# Fitting a minibinder to a helix of arsenate reductase

An alanine lies at the centre of this site on bacterial arsenate reductase, the enzyme that reduces arsenate to arsenite. It offers only a methyl group, midway along a helix with an arginine near one end and glutamates near the other.

Target sequence: MKATIWHNPKCGTSRNTLAILEAREDIDLTVVEYLKTPPSRDKLAQLYRDAGMSPREGLRLRGTDAAERGLPDAGDDQVLDAMADDPRLIERPLVETEKGVRLCRPKEAVDEIL

Starting binder, 75 residues: MSLRERFELRLRQLREYYEIFKNSKNEKVRRFLKIVEDVLAEPEAPDLSLREYIEHLEFFIGYLRRQLRKMRARQ

Predicted starting complex, target first:
Amino acid sequence: MKATIWHNPKCGTSRNTLAILEAREDIDLTVVEYLKTPPSRDKLAQLYRDAGMSPREGLRLRGTDAAERGLPDAGDDQVLDAMADDPRLIERPLVETEKGVRLCRPKEAVDEIL
Amino acid sequence: MSLRERFELRLRQLREYYEIFKNSKNEKVRRFLKIVEDVLAEPEAPDLSLREYIEHLEFFIGYLRRQLRKMRARQ
């Protein structure tokens, strides 16, 4: 099974989700450090669509200027543009498999797409 | 034993397993150890409780313990 995780090595939830994926023998895993290799706007839109989420639901509020910029009240396009410009605004980890996409907070959400 | 003491014990155990495997040539083990290295460098992140950290340390230890059993069974 092919899978991709948008990972932050400084994040406990992201580390633990990655560990679940790496402990499995049946996963061909791609790890993207999204702060170094930001996803495109179109990729973000696709990920949230496939997760059944609005981009707002994927905003990282803690430790960012998202609320100060009014992003929780903004339209989807404005939020996606902001995330593509500053990947710190993206809540993590996002995981994509052949079965779907989840924002894995908590880490057990990954089990739904394995 | 307090939660803090349990956390410190599990962290010591993880370091011991890391030392056993740090020169492993098994690619899956090496990929898993990269996560362990991040944990050992910065054990506490603000997004998890101490209980959650202990549980996650136990997951890492359990994986490496199983890998050690596999390695020894080949001998």
């Amino acid at each position: 099974m092919k899978a991709t995780i948008w990972h932050n090595p400084k994040c406990g939830t992201s580390r633990n989700t990655l560990a679940i994926l790496e402990a499995r023998e049946d996963i061909d895993l791609t790890v993207v450090e999204y702060l170094k290799t930001p996803p495109s706007r179109d990729k973000l839109a696709q990920l949230y669509r496939d997760a059944g989420m609005s981009p707002r639901e994927g905003l990282r509020l803690r430790g960012t200027d998202a609320a100060e910029r009014g992003l929780p009240d903004a339209g989807d396009d404005q939020v996606l543009d902001a995330m593509a410009d500053d990947p710190r605004l993206i809540e993590r980890p996002l995981v994509e498999t052949e079965k779907g996409v989840r924002l894995c907070r908590p880490k057990e959400a990954v089990d739904e797409i394995l | 034993m307090s939660l803090r003491e349990r956390f410190e014990l599990r962290l010591r155990q993880l370091r011991e397993y890391y030392e056993i495997f740090k020169n492993s040539k098994n690619e899956k083990v090496r990929r898993f150890l990269k996560i362990v290295e991040d944990v050992l460098a910065e054990p506490e992140a603000p997004d998890l409780s101490l209980r959650e950290y202990i549980e996650h340390l136990e997951f890492f230890i359990g994986y490496l313990r199983r890998q050690l059993r596999k390695m020894r069974a080949r001998q």

All structures and outcomes described here are computed, and none has been checked by experiment.

At the start, binder helices 2 and 3 surround the target's A19. The loop between them reaches target G12, T13, R15 and R105, while binder K28 and R31 pair with target E22. Each variant makes one edit to the template, the best design so far.

## 1. K28Q

K28, in binder helix 2, forms a salt bridge with target E22 and hydrogen bonds to the backbone of E22 and R24. With glutamine in its place, the modelled interaction gets weaker. Q28 bonds to the target backbone at E22, A23 and R24, and binder Y53 gains a hydrogen bond to target R15. These neutral bonds apparently cannot replace the lost charge pair.

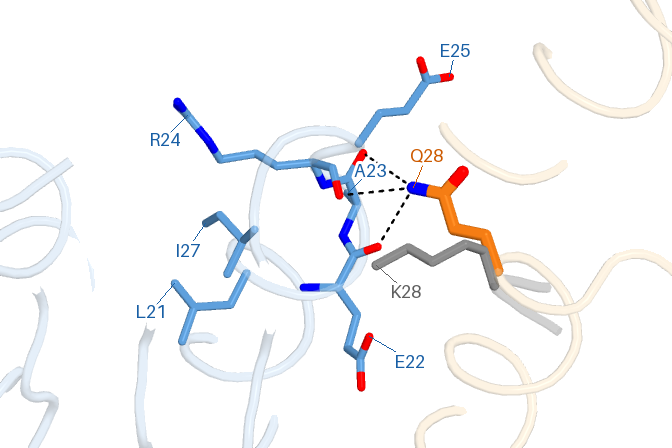
K28Q near target E22, A23 and R24, with the old side chain in gray, the new one in orange and target residues in blue. The close-ups each come from a single predicted structure, whose polar contacts are dashed; only those that persist from model to model count as bonds in the text.

## 2. F32L

Leucine replaces the helix 2 phenylalanine that rests against target A19. The calculation strongly disfavors the edit. L32 still meets A19, while binder H56 stops packing against target K107. The contacts hardly account for so large a loss, though leucine's shorter, forked side chain may fill the space poorly.

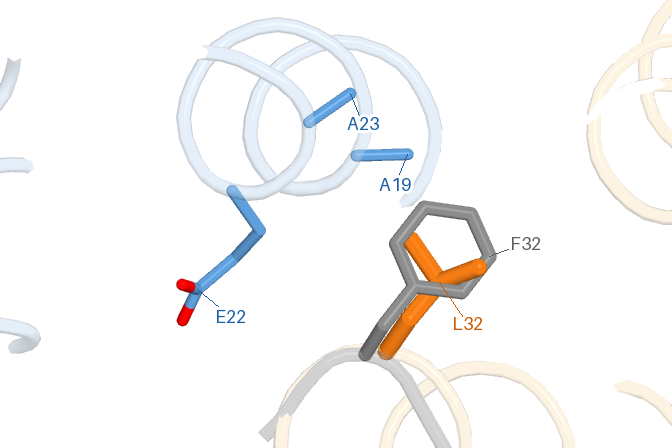
F32L beside target A19, E22 and A23.

## 3. H56F

In helix 3, H56 lies against target N16 and K107 and hydrogen bonds to both. The phenylalanine variant is predicted to bind about as well, and the template stays unchanged. The new ring keeps the packing without the hydrogen bonds, which suggests that those bonds bring little net benefit.

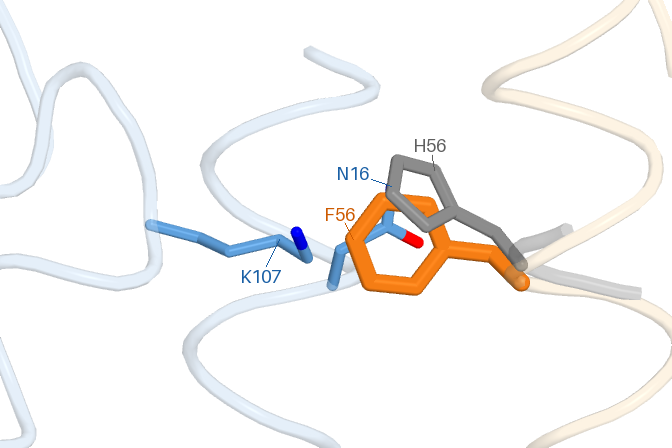
H56F with target N16 and K107.

## 4. K28D

Aspartate reverses the charge of the lysine that pairs with target E22 and bonds to the nearby backbone. The modelled interaction gets much weaker. D28 loses these contacts and sits close to the like charge of target E25. The order of lysine, then glutamine, then aspartate points to electrostatics at this acidic end of the site.

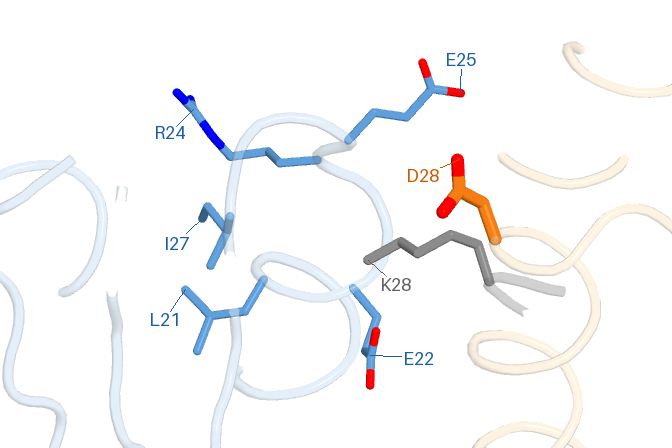
K28D near target E22, R24 and E25.

## 5. D38S

D38 of helix 2, which hydrogen bonds through its backbone to target R15, becomes serine. This variant is predicted to bind far worse. S38 retains the backbone bond, so direct contacts leave the result unexplained. Aspartate may supply a longer-range attraction to the arginine.

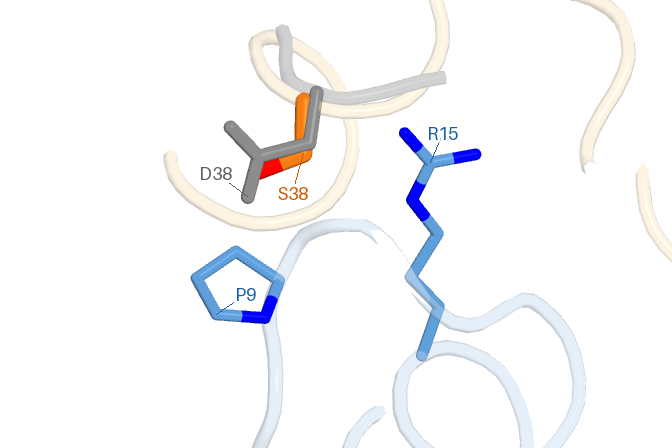
D38S with target P9 and R15.

## 6. P43W

Tryptophan replaces a binder loop proline that only grazes target R15. The edit is disfavored by the calculation. W43 finds no lasting contact, and binder D38 and E42 both lose their backbone hydrogen bonds to R15. Proline's rigid ring probably helps hold the chain in a shape that receives the arginine.

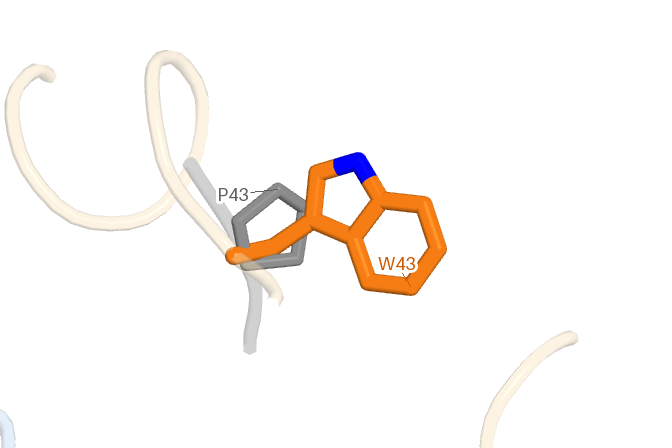
P43W in the binder loop, with no target residue near enough to be drawn.

## 7. F59Q

F59 in helix 3 covers target A19, I20 and A23. When it becomes glutamine, the modelled interaction weakens sharply. Q59 leaves that patch and merely brushes target K107. New contacts from binder V39 and Y53 to target R15, and from binder F60 to target N16, do not compensate. A polar amide is likely a poor cover for this nonpolar surface.

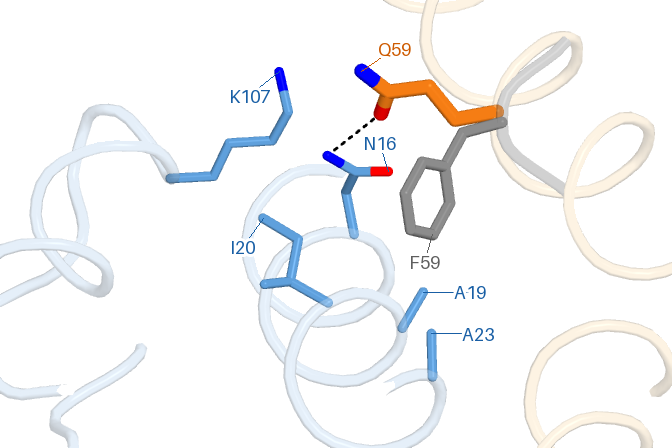
F59Q among target A19, I20, A23 and K107.

## 8. I35Q

Glutamine takes the place of I35, which reaches from helix 2 to target R15, L18, A19 and E22. Predicted binding is far worse. The calculation yields no reliable pose, so new contacts cannot be described. A plausible cause is the cost of stripping water from an amide in the middle of the interface.

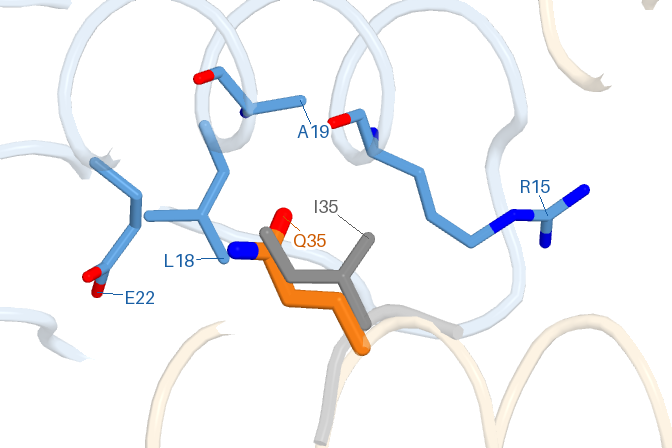
I35Q with target R15, L18, A19 and E22.

## 9. H56T

The histidine that packs and hydrogen bonds with target N16 and K107 is now changed to threonine. The calculation favors this variant, and it becomes the template. T56 gives up K107 but keeps both kinds of contact with N16. A compact hydroxyl side chain may meet the asparagine more comfortably in these surroundings, although no added contact explains the gain.

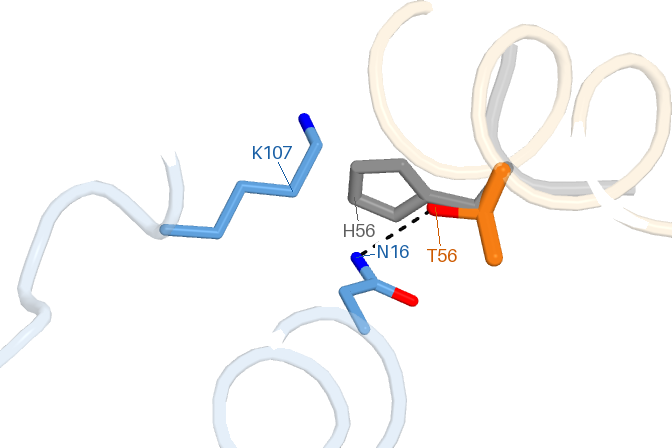
H56T beside target N16 and K107.

## 10. Y63T

Further along helix 3, threonine replaces Y63, whose ring leans on target A23. The variant is predicted to bind much worse than the new template. T63 scarcely reaches A23. Since alanine projects so little, the binder probably needs a long side chain to close the gap.

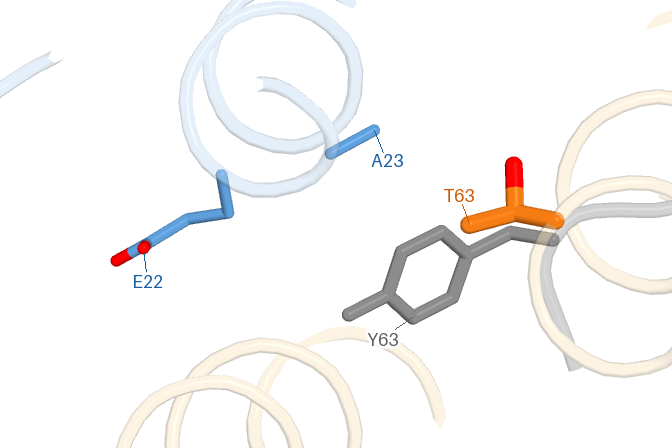
Y63T opposite target E22 and A23.

## 11. Y53S

Y53 in helix 3 makes only glancing contact with target R15. With serine here, the modelled interaction gets stronger, and the edit joins H56T in the template. S53 has no persistent contact with the target, so the benefit appears indirect. Removing the ring may leave more room for R15 and the binder loop.

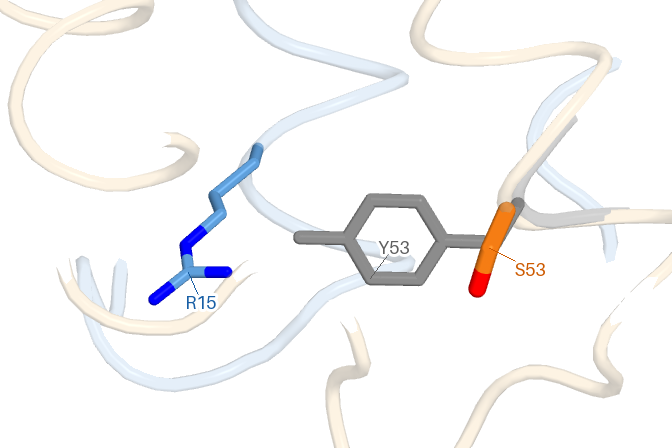
Y53S near target R15.

## 12. L48Q

L48, a binder loop residue lying against target G12, is changed to glutamine. Predicted binding worsens. Q48 still touches G12, but neighbouring binder D47 loses its own packing there. Glycine leaves the target backbone exposed, and leucine may seat the loop on it better than a polar side chain does.

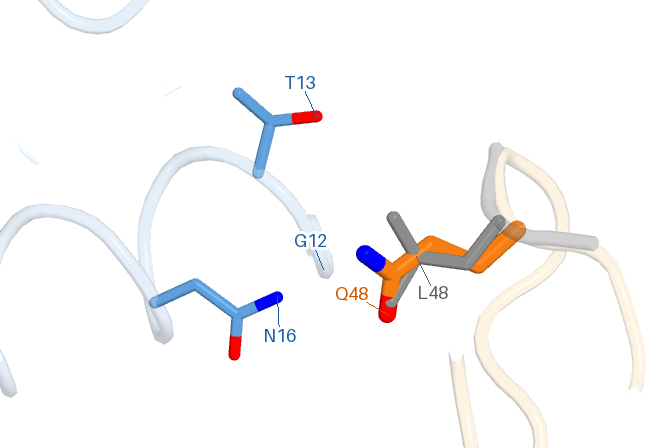
L48Q with target G12, T13 and N16.

## 13. F60L

Leucine replaces F60, a helix 3 residue in contact with target A19. The edit is favored by the calculation and is carried forward. L60 hardly touches A19, and binder I35 no longer packs against target R15. These losses do not explain an improvement, but a smaller residue may ease crowding among the binder side chains around A19.

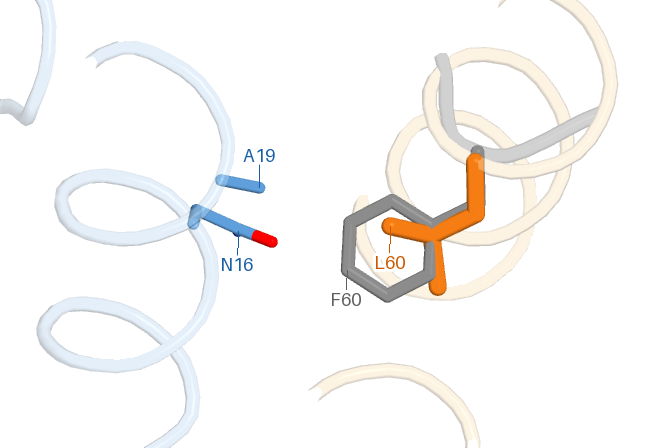
F60L near target N16 and A19.

## 14. F32M

In the current template, binder F32 lies across target A19, E22 and A23. Substituting methionine leaves the modelled interaction about the same, and phenylalanine is retained. M32 reaches the same residues. Its flexible, unbranched chain may follow the surface in a way leucine cannot, although the two edits are made on different templates.

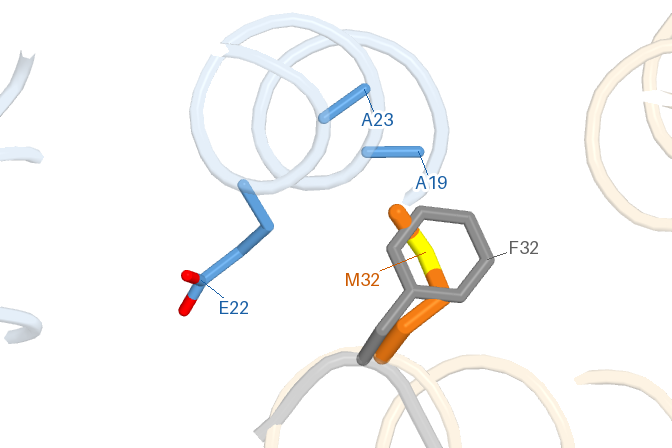
F32M beside target A19, E22 and A23.

## 15. T56F

Binder T56, which touches and hydrogen bonds to target N16, becomes phenylalanine. The calculation shows no clear preference, so threonine stays. F56 packs against target R15, N16 and A19, and binder V39 also meets R15. However, the hydrogen bond to N16 disappears, as does the salt bridge that binder E42 makes with R15 in this template.

Added packing may offset the polar losses. Phenylalanine matches histidine earlier and threonine here, perhaps because the smaller residues now at positions 53 and 60 give it more room.

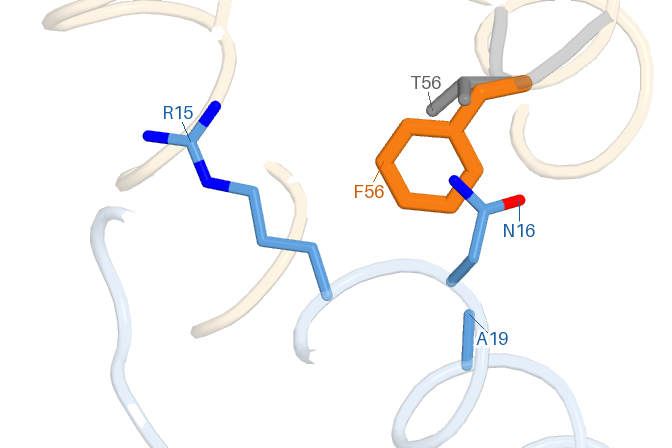
T56F with target R15, N16 and A19.

## 16. I35V

Valine trims one carbon from binder I35, which now contacts target L18, A19 and E22. Predicted binding is essentially unchanged, and the template keeps isoleucine. V35 settles against target R15 and L18. Taken with I35Q, this suggests that nonpolar character matters more here than exact size.

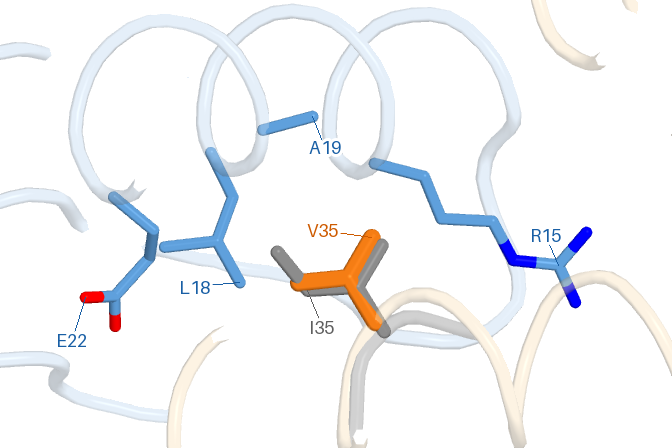
I35V among target R15, L18, A19 and E22.

## The resulting design

Variant 13 is the best overall. It carries H56T, Y53S and F60L, has a confidently modelled interface, and is predicted to bind far better than the start.

Final sequence: MSLRERFELRLRQLREYYEIFKNSKNEKVRRFLKIVEDVLAEPEAPDLSLRESIETLEFLIGYLRRQLRKMRARQ

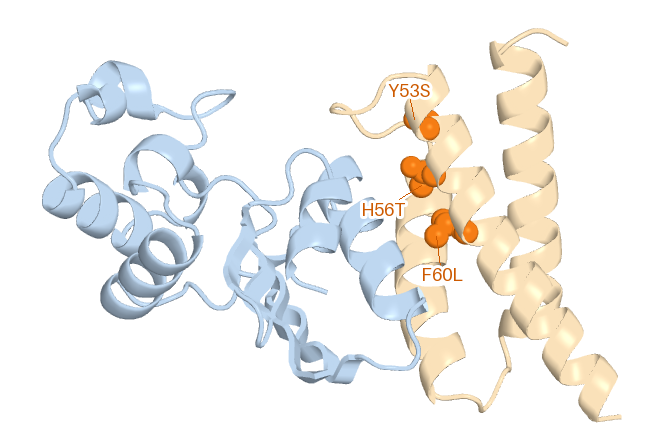
The final complex, with the target in pale blue, the binder in pale orange and the side chains that differ from the start as orange spheres.

## What this target wants from a binder

The predictions favor a nonpolar cover over target L18, A19, I20 and A23. On the binder, this means aromatic rings at 59 and 63, phenylalanine or methionine at 32, and isoleucine or valine at 35. Nearby, less bulk is preferred, with serine at 53 and leucine at 60. Threonine at 56 suits target N16, and phenylalanine does about as well in the final setting.

Charged and polar contacts flank this core. Binder position 28 favors a positive charge facing target E22. Binder R31 and K70 also pair with target E22 and E25 respectively, though neither is tested by an edit. At the other end, the calculation favors keeping binder D38, P43 and L48, in the stretch that presents its backbone to target R15 and sets D47 against target G12, T13 and R105.

The predictions argue against a neutral or acidic residue at binder position 28, leucine at 32, glutamine at 35, 48 or 59, serine at 38, tryptophan at 43, and a short side chain at 63.